# A nanobody against an avian immunoglobulin domain-containing protein

The target is an immunoglobulin domain-containing protein from Neognathae, possibly a single domain of it.

Target sequence: MIISKAKTNGVIDQSPLSVIAQQGESINITCTLESAHEEIIFFKAHIQLEKLLHASSQKAVTISHAFANRLEFSNQEKELVITLHNLQKNDTDMYVCAAVLKNSLTMSESGTMVLVEGTVCLIRNN

Starting nanobody, numbered sequentially rather than by an antibody scheme: QVQLQESGGGLVQPGGSLRLSCAASGTDVSRRTMGWYRQAPGKERELVASILRYGFPYYAESVEGRFTISRDNVKNTLYLQMNSLKPEDTAMYYCRDENTGSWGQGTQVTVSS

The predicted pose of the binder on its target:
Amino acid sequence: MIISKAKTNGVIDQSPLSVIAQQGESINITCTLESAHEEIIFFKAHIQLEKLLHASSQKAVTISHAFANRLEFSNQEKELVITLHNLQKNDTDMYVCAAVLKNSLTMSESGTMVLVEGTVCLIRNN
Amino acid sequence: QVQLQESGGGLVQPGGSLRLSCAASGTDVSRRTMGWYRQAPGKERELVASILRYGFPYYAESVEGRFTISRDNVKNTLYLQMNSLKPEDTAMYYCRDENTGSWGQGTQVTVSS
Repeated sequence: MIISKAKTNGVIDQSPLSVIAQQGESINITCTLESAHEEIIFFKAHIQLEKLLHASSQKAVTISHAFANRLEFSNQEKELVITLHNLQKNDTDMYVCAAVLKNSLTMSESGTMVLVEGTVCLIRNN
Repeated sequence: QVQLQESGGGLVQPGGSLRLSCAASGTDVSRRTMGWYRQAPGKERELVASILRYGFPYYAESVEGRFTISRDNVKNTLYLQMNSLKPEDTAMYYCRDENTGSWGQGTQVTVSS
């Protein structure tokens, strides 16, 4: 049990903590903020360091080339849900939310570890 | 104790470049979220750039494409490379350890024609 969820100001609660997906599947990553935010950044942080999403209220949303047609998100009050579609093995990484509020940057303590497995025929056509 | 000391500020013409340094002790800049902030006269201190503990850089829109944040693990030093400087970049620049909230003393950057 992970009881050590941060309780500091500006904490982002990110879930799930980990997920195993099959190649071609989609997953949701949910980030809950304690307060309104000005900017949201979502990035890969372990195997590759790459910004995937940058959204603010004042500018167009930027999505990385690698996920241009494979990333959706919704931002409702204090909840950001990011959907990654059509996952591939090289999408295996740690995914992290960050937010900017009143000239301060905060980010998820935990992130989400995503493991994408190759297509395995575990069920035989018998 | 975290101690941060900025250097590299100065007077430069528009279009010029400067590299700011933030020498740190009592913290490991390679594993911490570190930030550069600036404060122009009569204005609030604002975030300019950050490097997250994973090494991912963040830039305020006003400096994106012109400024580059980086760090040197051996020297335990945070850098801000500032290119294509404009008069509106004139400010006192501060580095900050985002985990502790510790500030440096600042280094002045003045961009004037």

Every structure and binding outcome described here is a computational prediction, not a measurement.

## CDR2 and the target's strands

The first variant carries Y54S in the binder's CDR2 and is predicted to weaken binding relative to the starting design, which serves as the reference. Y54 lies against a nonpolar patch formed by the target's F43, A45, V96 and M107. With serine, the complex cannot be modelled reliably. A side chain this short probably leaves the patch uncovered, and the reference keeps Y54.

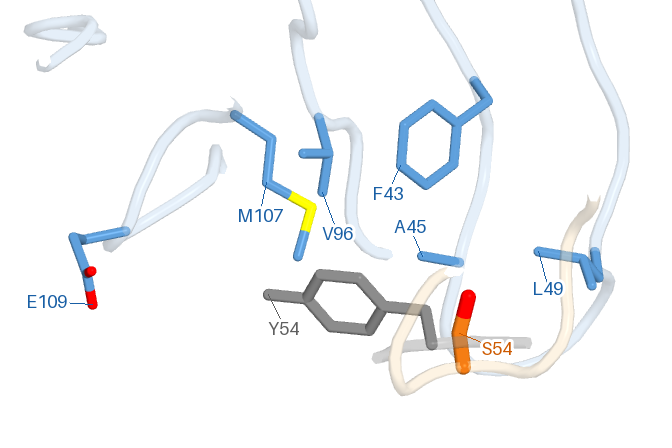
Y54S laid onto the reference pose near target F43, A45, V96 and M107, with the old side chain in gray, the new one in orange and target residues in blue. These views use one predicted model apiece and draw its polar contacts as dashes; the text counts only contacts that most of the models share.

Next door, R53H leaves predicted binding about the same. The binder's arginine rests on target M107 and hydrogen bonds to the backbone of the target's loop residues S108 and E109. Histidine keeps only the M107 contact, which suggests that those hydrogen bonds add little. The swap is not carried forward.

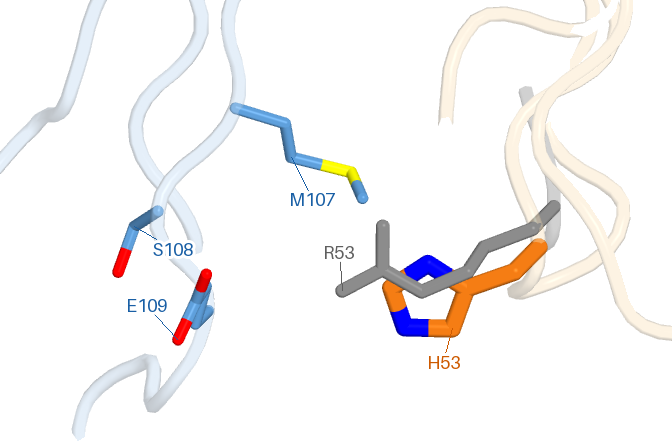
R53H beside target M107, S108 and E109.

F56Y, also in CDR2, makes no appreciable difference to predicted binding. Either ring sits against the target's F43, L49 and K51, and the binder's Y58 picks up a contact with target L105. The added hydroxyl forms no modelled hydrogen bond to the target, so it seems to be tolerated without being useful. F56 stays.

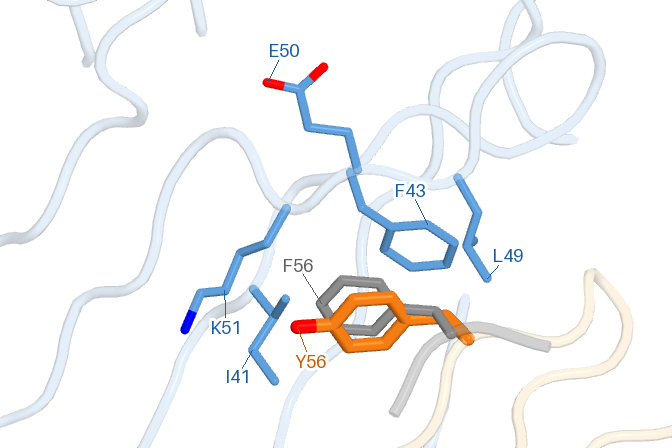
F56Y among target I41, F43, L49, E50 and K51.

The G55W variant is expected to be a weaker binder. G55, in CDR2, only grazes target L49, and the tryptophan variant has no dependable placement on the target. Glycine can adopt backbone angles that are costly for other residues, so the swap may distort the loop or simply crowd it. The reference is unchanged.

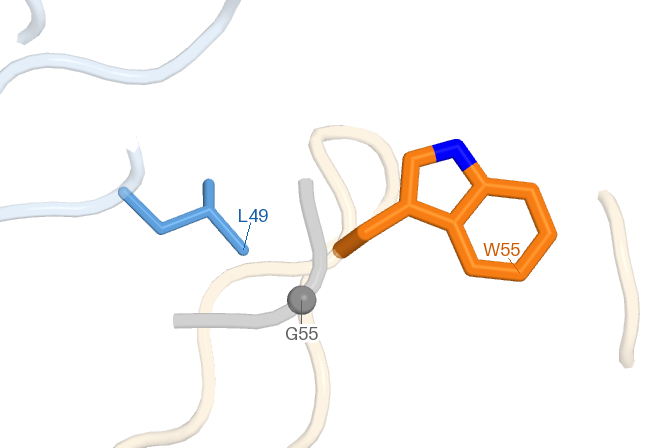
G55W next to target L49.

Y58K, at the far end of CDR2, is predicted to weaken binding. The binder's tyrosine hydrogen bonds to target E39 and lies against E39, I41 and V100. Lysine might seem a natural partner for glutamate, yet the variant yields no trustworthy model of the complex. A flexible, charged chain is probably a poor substitute for a ring on these nonpolar strand residues, and Y58 is retained.

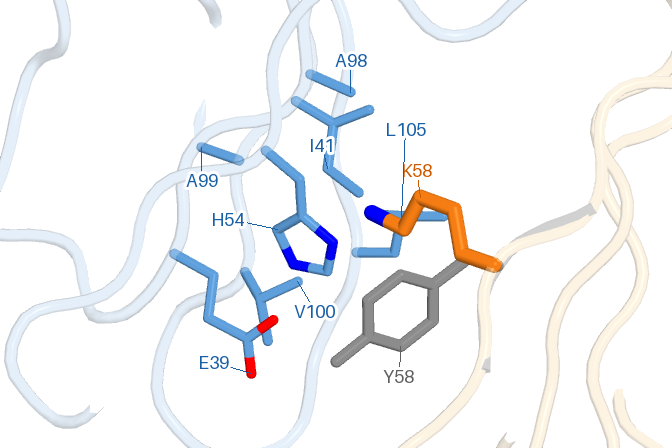
Y58K laid onto the reference pose, with target E39, I41, V100 and L105 among the residues drawn.

## CDR1 and the middle of CDR2

With T33N in CDR1, the nanobody is expected to be a stronger binder. Threonine makes only glancing contact with target M107, whereas asparagine settles against it. Asparagine reaches a little farther from the backbone, which may improve the fit without much added bulk. This variant becomes the reference.

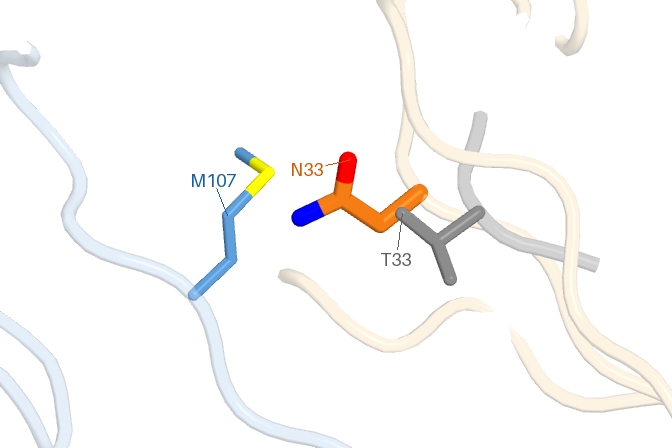
T33N beside target M107.

Back in CDR2, G55I is predicted to weaken binding greatly. The glycine's faint contact with target L49 gives way to a complex that cannot be placed with confidence. Isoleucine branches close to the backbone and restricts its shape. Together with G55W, this suggests that the loop needs glycine's flexibility or small size here, and G55 stays.

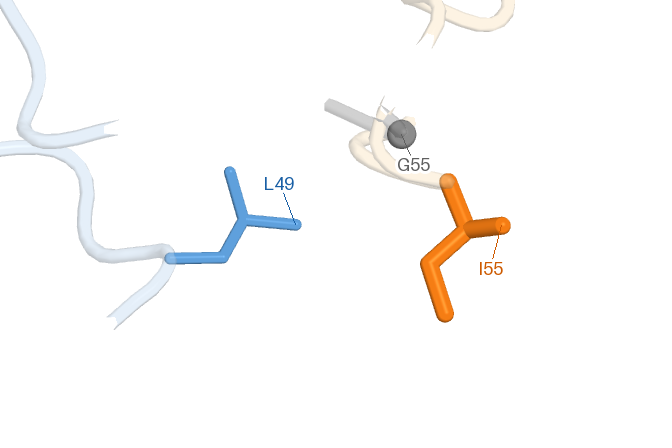
G55I next to target L49.

Y54N has essentially no effect on predicted binding. Asparagine holds on to target M107 but gives up the tyrosine's contacts with F43, A45 and V96. Elsewhere, binder Y58 gains target L105, while binder N33 loses M107 and binder Y37 loses S104.

The ring is therefore not indispensable, and bare nonpolar surface cannot be the whole explanation for Y54S. Asparagine may be just long enough to preserve a useful contact with target M107, although the serine was tried before T33N was present. The reference keeps Y54.

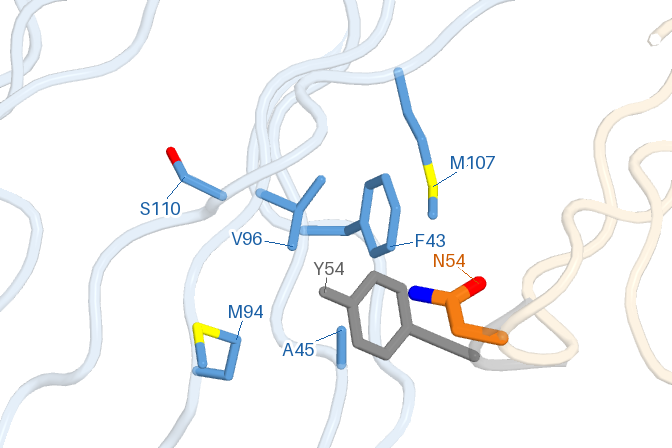
Y54N near target F43, A45, M94, V96, M107 and S110.

## The end of CDR2

The swap P57K is predicted to strengthen binding. Neither proline nor lysine touches the target consistently at this CDR2 position, and the only gain is a contact between the binder's framework residue E61 and target K59. The contacts do not readily explain the result, though removing proline may let the backbone position its neighbours better. K57 joins N33 in the new reference.

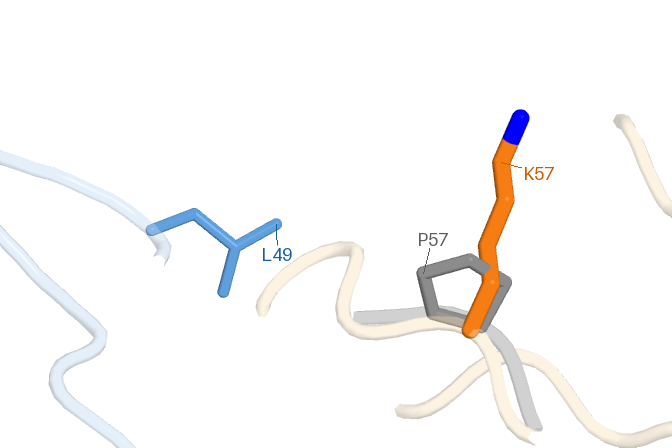
P57K with target L49.

Y58F is expected to give a weaker binder. Phenylalanine still lies against the target's I41 and V100 and also reaches L105, while binder R96 gains a hydrogen bond to target S104. However, both the hydrogen bond to target E39 and the packing against it disappear. Because the swap removes only a hydroxyl, the link to E39 appears to be worth more than the new contacts. Y58 is kept.

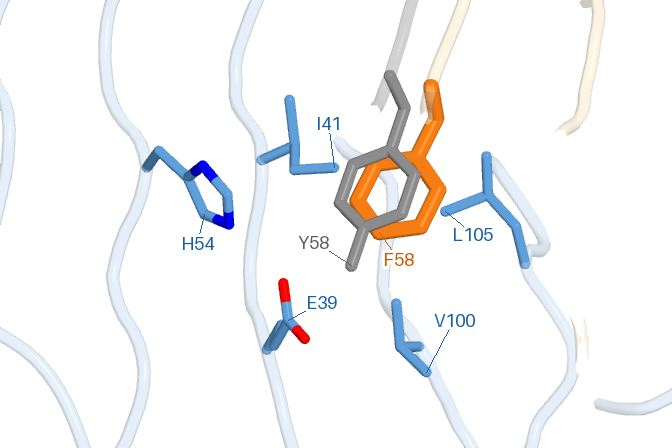
Y58F among target E39, I41, H54, V100 and L105.

Tried again with N33 and K57 in place, Y58K is predicted to weaken binding sharply. The tyrosine's contacts with target E39, I41 and V100 are once more replaced by an uncertain binding arrangement. The updated reference does nothing to make lysine acceptable, and the swap is dropped.

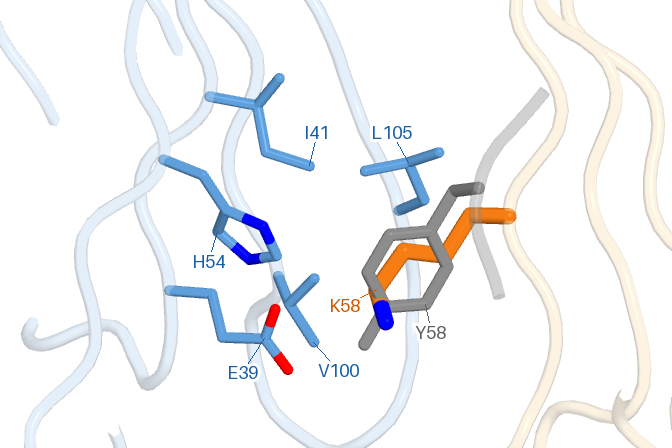
Y58K near target E39, I41, H54, V100 and L105.

The Y58R variant is likewise expected to be a much weaker binder. Arginine could in principle form a salt bridge with target E39, but no reliable complex emerges. Across these swaps, neither a ring alone nor a positive charge matches tyrosine. The site seems to need a ring for the nonpolar residues combined with a hydrogen bond donor for E39, so the reference stands.

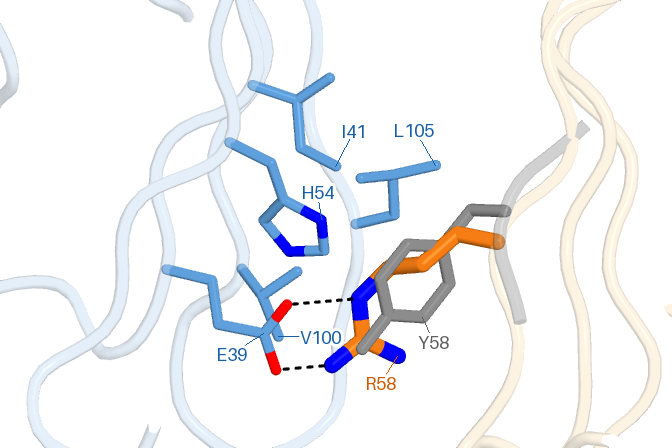
Y58R near target E39, I41, H54, V100 and L105.

## Around the target's F43, L105 and M107

F56G is predicted to weaken binding severely. In the current reference, F56 contacts the target's I41, F43, L49 and K51, and without its side chain the model no longer settles on a credible pose. Glycine probably leaves a gap over this largely nonpolar surface and may also loosen the loop beside binder G55. It is not adopted.

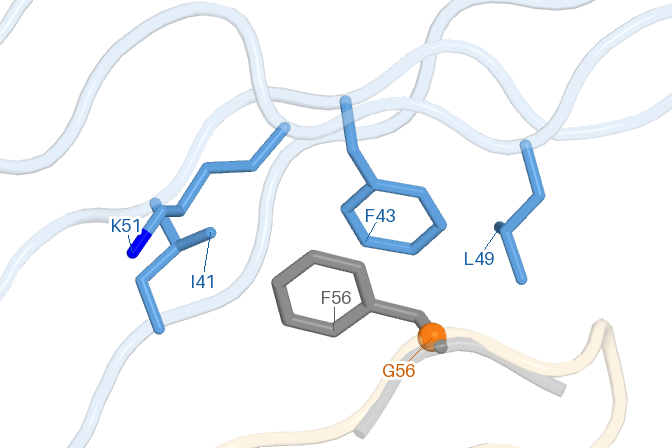
F56G laid onto the reference pose near target I41, F43, L49 and K51.

At the same position, F56L is predicted to strengthen binding. Leucine keeps the contacts with target F43 and L49 but lets go of I41 and K51, and the salt bridge from binder E61 to target K59 is lost too. The shorter contact list does not explain the gain. One possibility is that a compact nonpolar side chain fits against F43 and L49 more comfortably than a ring. The reference now includes L56.

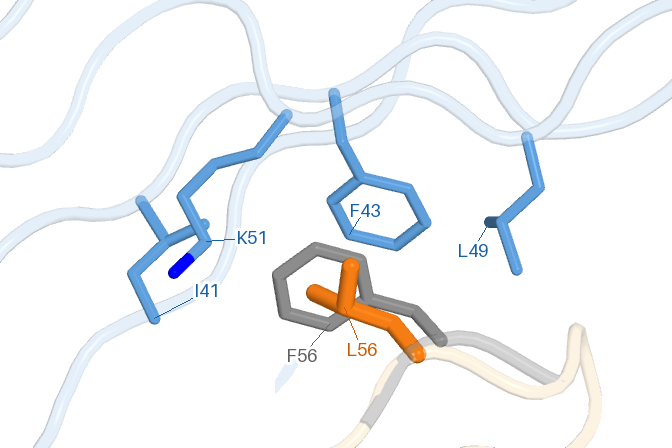
F56L among target I41, F43, L49 and K51.

Introducing S50G at the start of CDR2 is expected to produce a stronger binder. Serine sits against target L105, which glycine merely brushes. Meanwhile, E98 in the binder's CDR3 comes into contact with L105, and binder L47 loses target S104. Removing the small polar side chain may give L105 room to settle toward CDR3. G50 is carried forward.

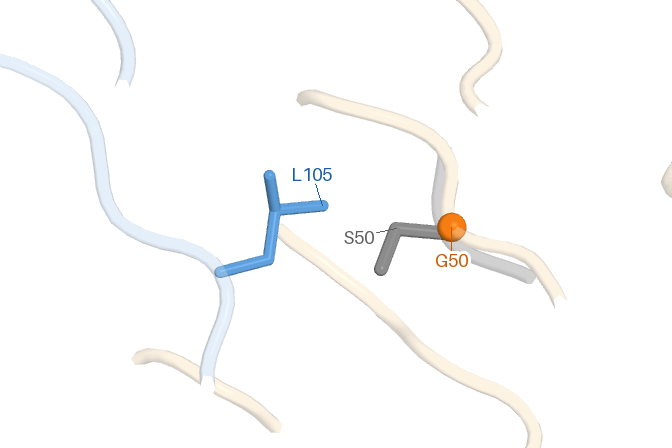
S50G beside target L105.

Predicted binding holds roughly steady with L56M. Methionine retains the target's F43 and L49 and extends to E50 and K51. Binder Y58 also gains target I41, and binder E98 hydrogen bonds to the backbone of target L105. These additions bring no clear benefit, consistent with F43 and L49 being the contacts that matter most at this position. L56 remains.

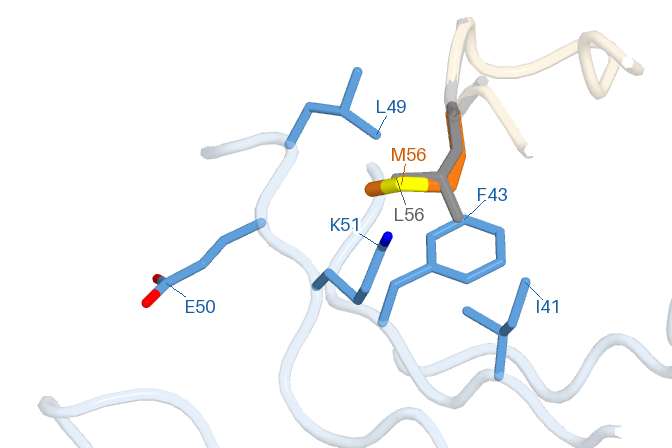
L56M among target I41, F43, L49, E50 and K51.

In CDR1, N33Y is predicted to weaken binding by a wide margin. N33 only skims target M107 in the current reference, whereas tyrosine presses against both T106 and M107. The added contact does not account for the loss, but a bulky ring may disturb how the neighbouring CDR2 meets the target. The reference keeps N33.

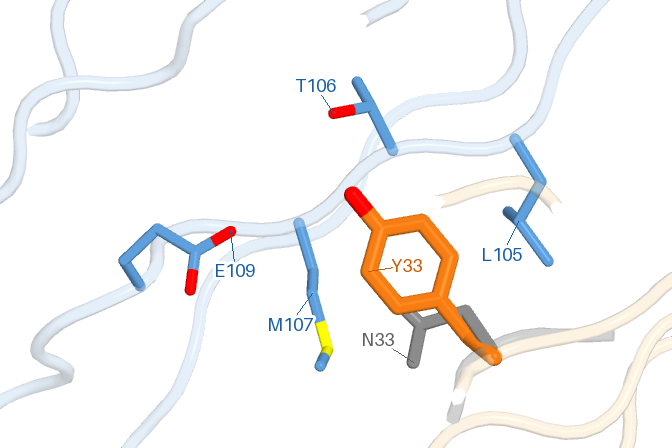
N33Y near target L105, T106, M107 and E109.

## What the target wants from a binder

The best design overall combines T33N, S50G, F56L and P57K. It is expected to be a much stronger binder than the starting nanobody, and its interface is modelled with confidence.

Final sequence: QVQLQESGGGLVQPGGSLRLSCAASGTDVSRRNMGWYRQAPGKERELVAGILRYGLKYYAESVEGRFTISRDNVKNTLYLQMNSLKPEDTAMYYCRDENTGSWGQGTQVTVSS

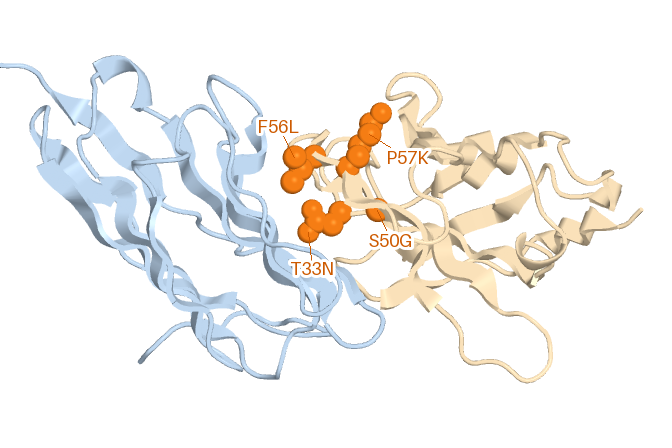
The final complex, with the target in pale blue, the binder in pale orange and the side chains that differ from the start as orange spheres.

The predictions favor a binder whose CDR2 covers the target's nonpolar strand surface. Binder L52 lies against target F43, L105 and M107, Y54 against F43, A45, V96 and M107, and L56 against F43 and L49. At the edges, binder Y37 meets target N103, E61 meets K59 and E98 meets L105. Neither L52 nor these edge residues were varied, so their importance is untested.

The clearest predicted preferences in the binder are tyrosine at 58, which bonds to target E39 while covering V100, and glycine at 55. Position 56 favors a medium-sized nonpolar side chain such as leucine or methionine. Glycine is preferred over serine at 50, asparagine over threonine at 33, and lysine over proline at 57. There is more freedom at 53, which accepts histidine, and at 54, which accepts asparagine.

The predictions argue against serine at binder position 54, bulky side chains at 33 or 55, glycine at 56, and either a positive charge or loss of the hydroxyl at 58. Throughout, they favor a good fit over simply adding contacts.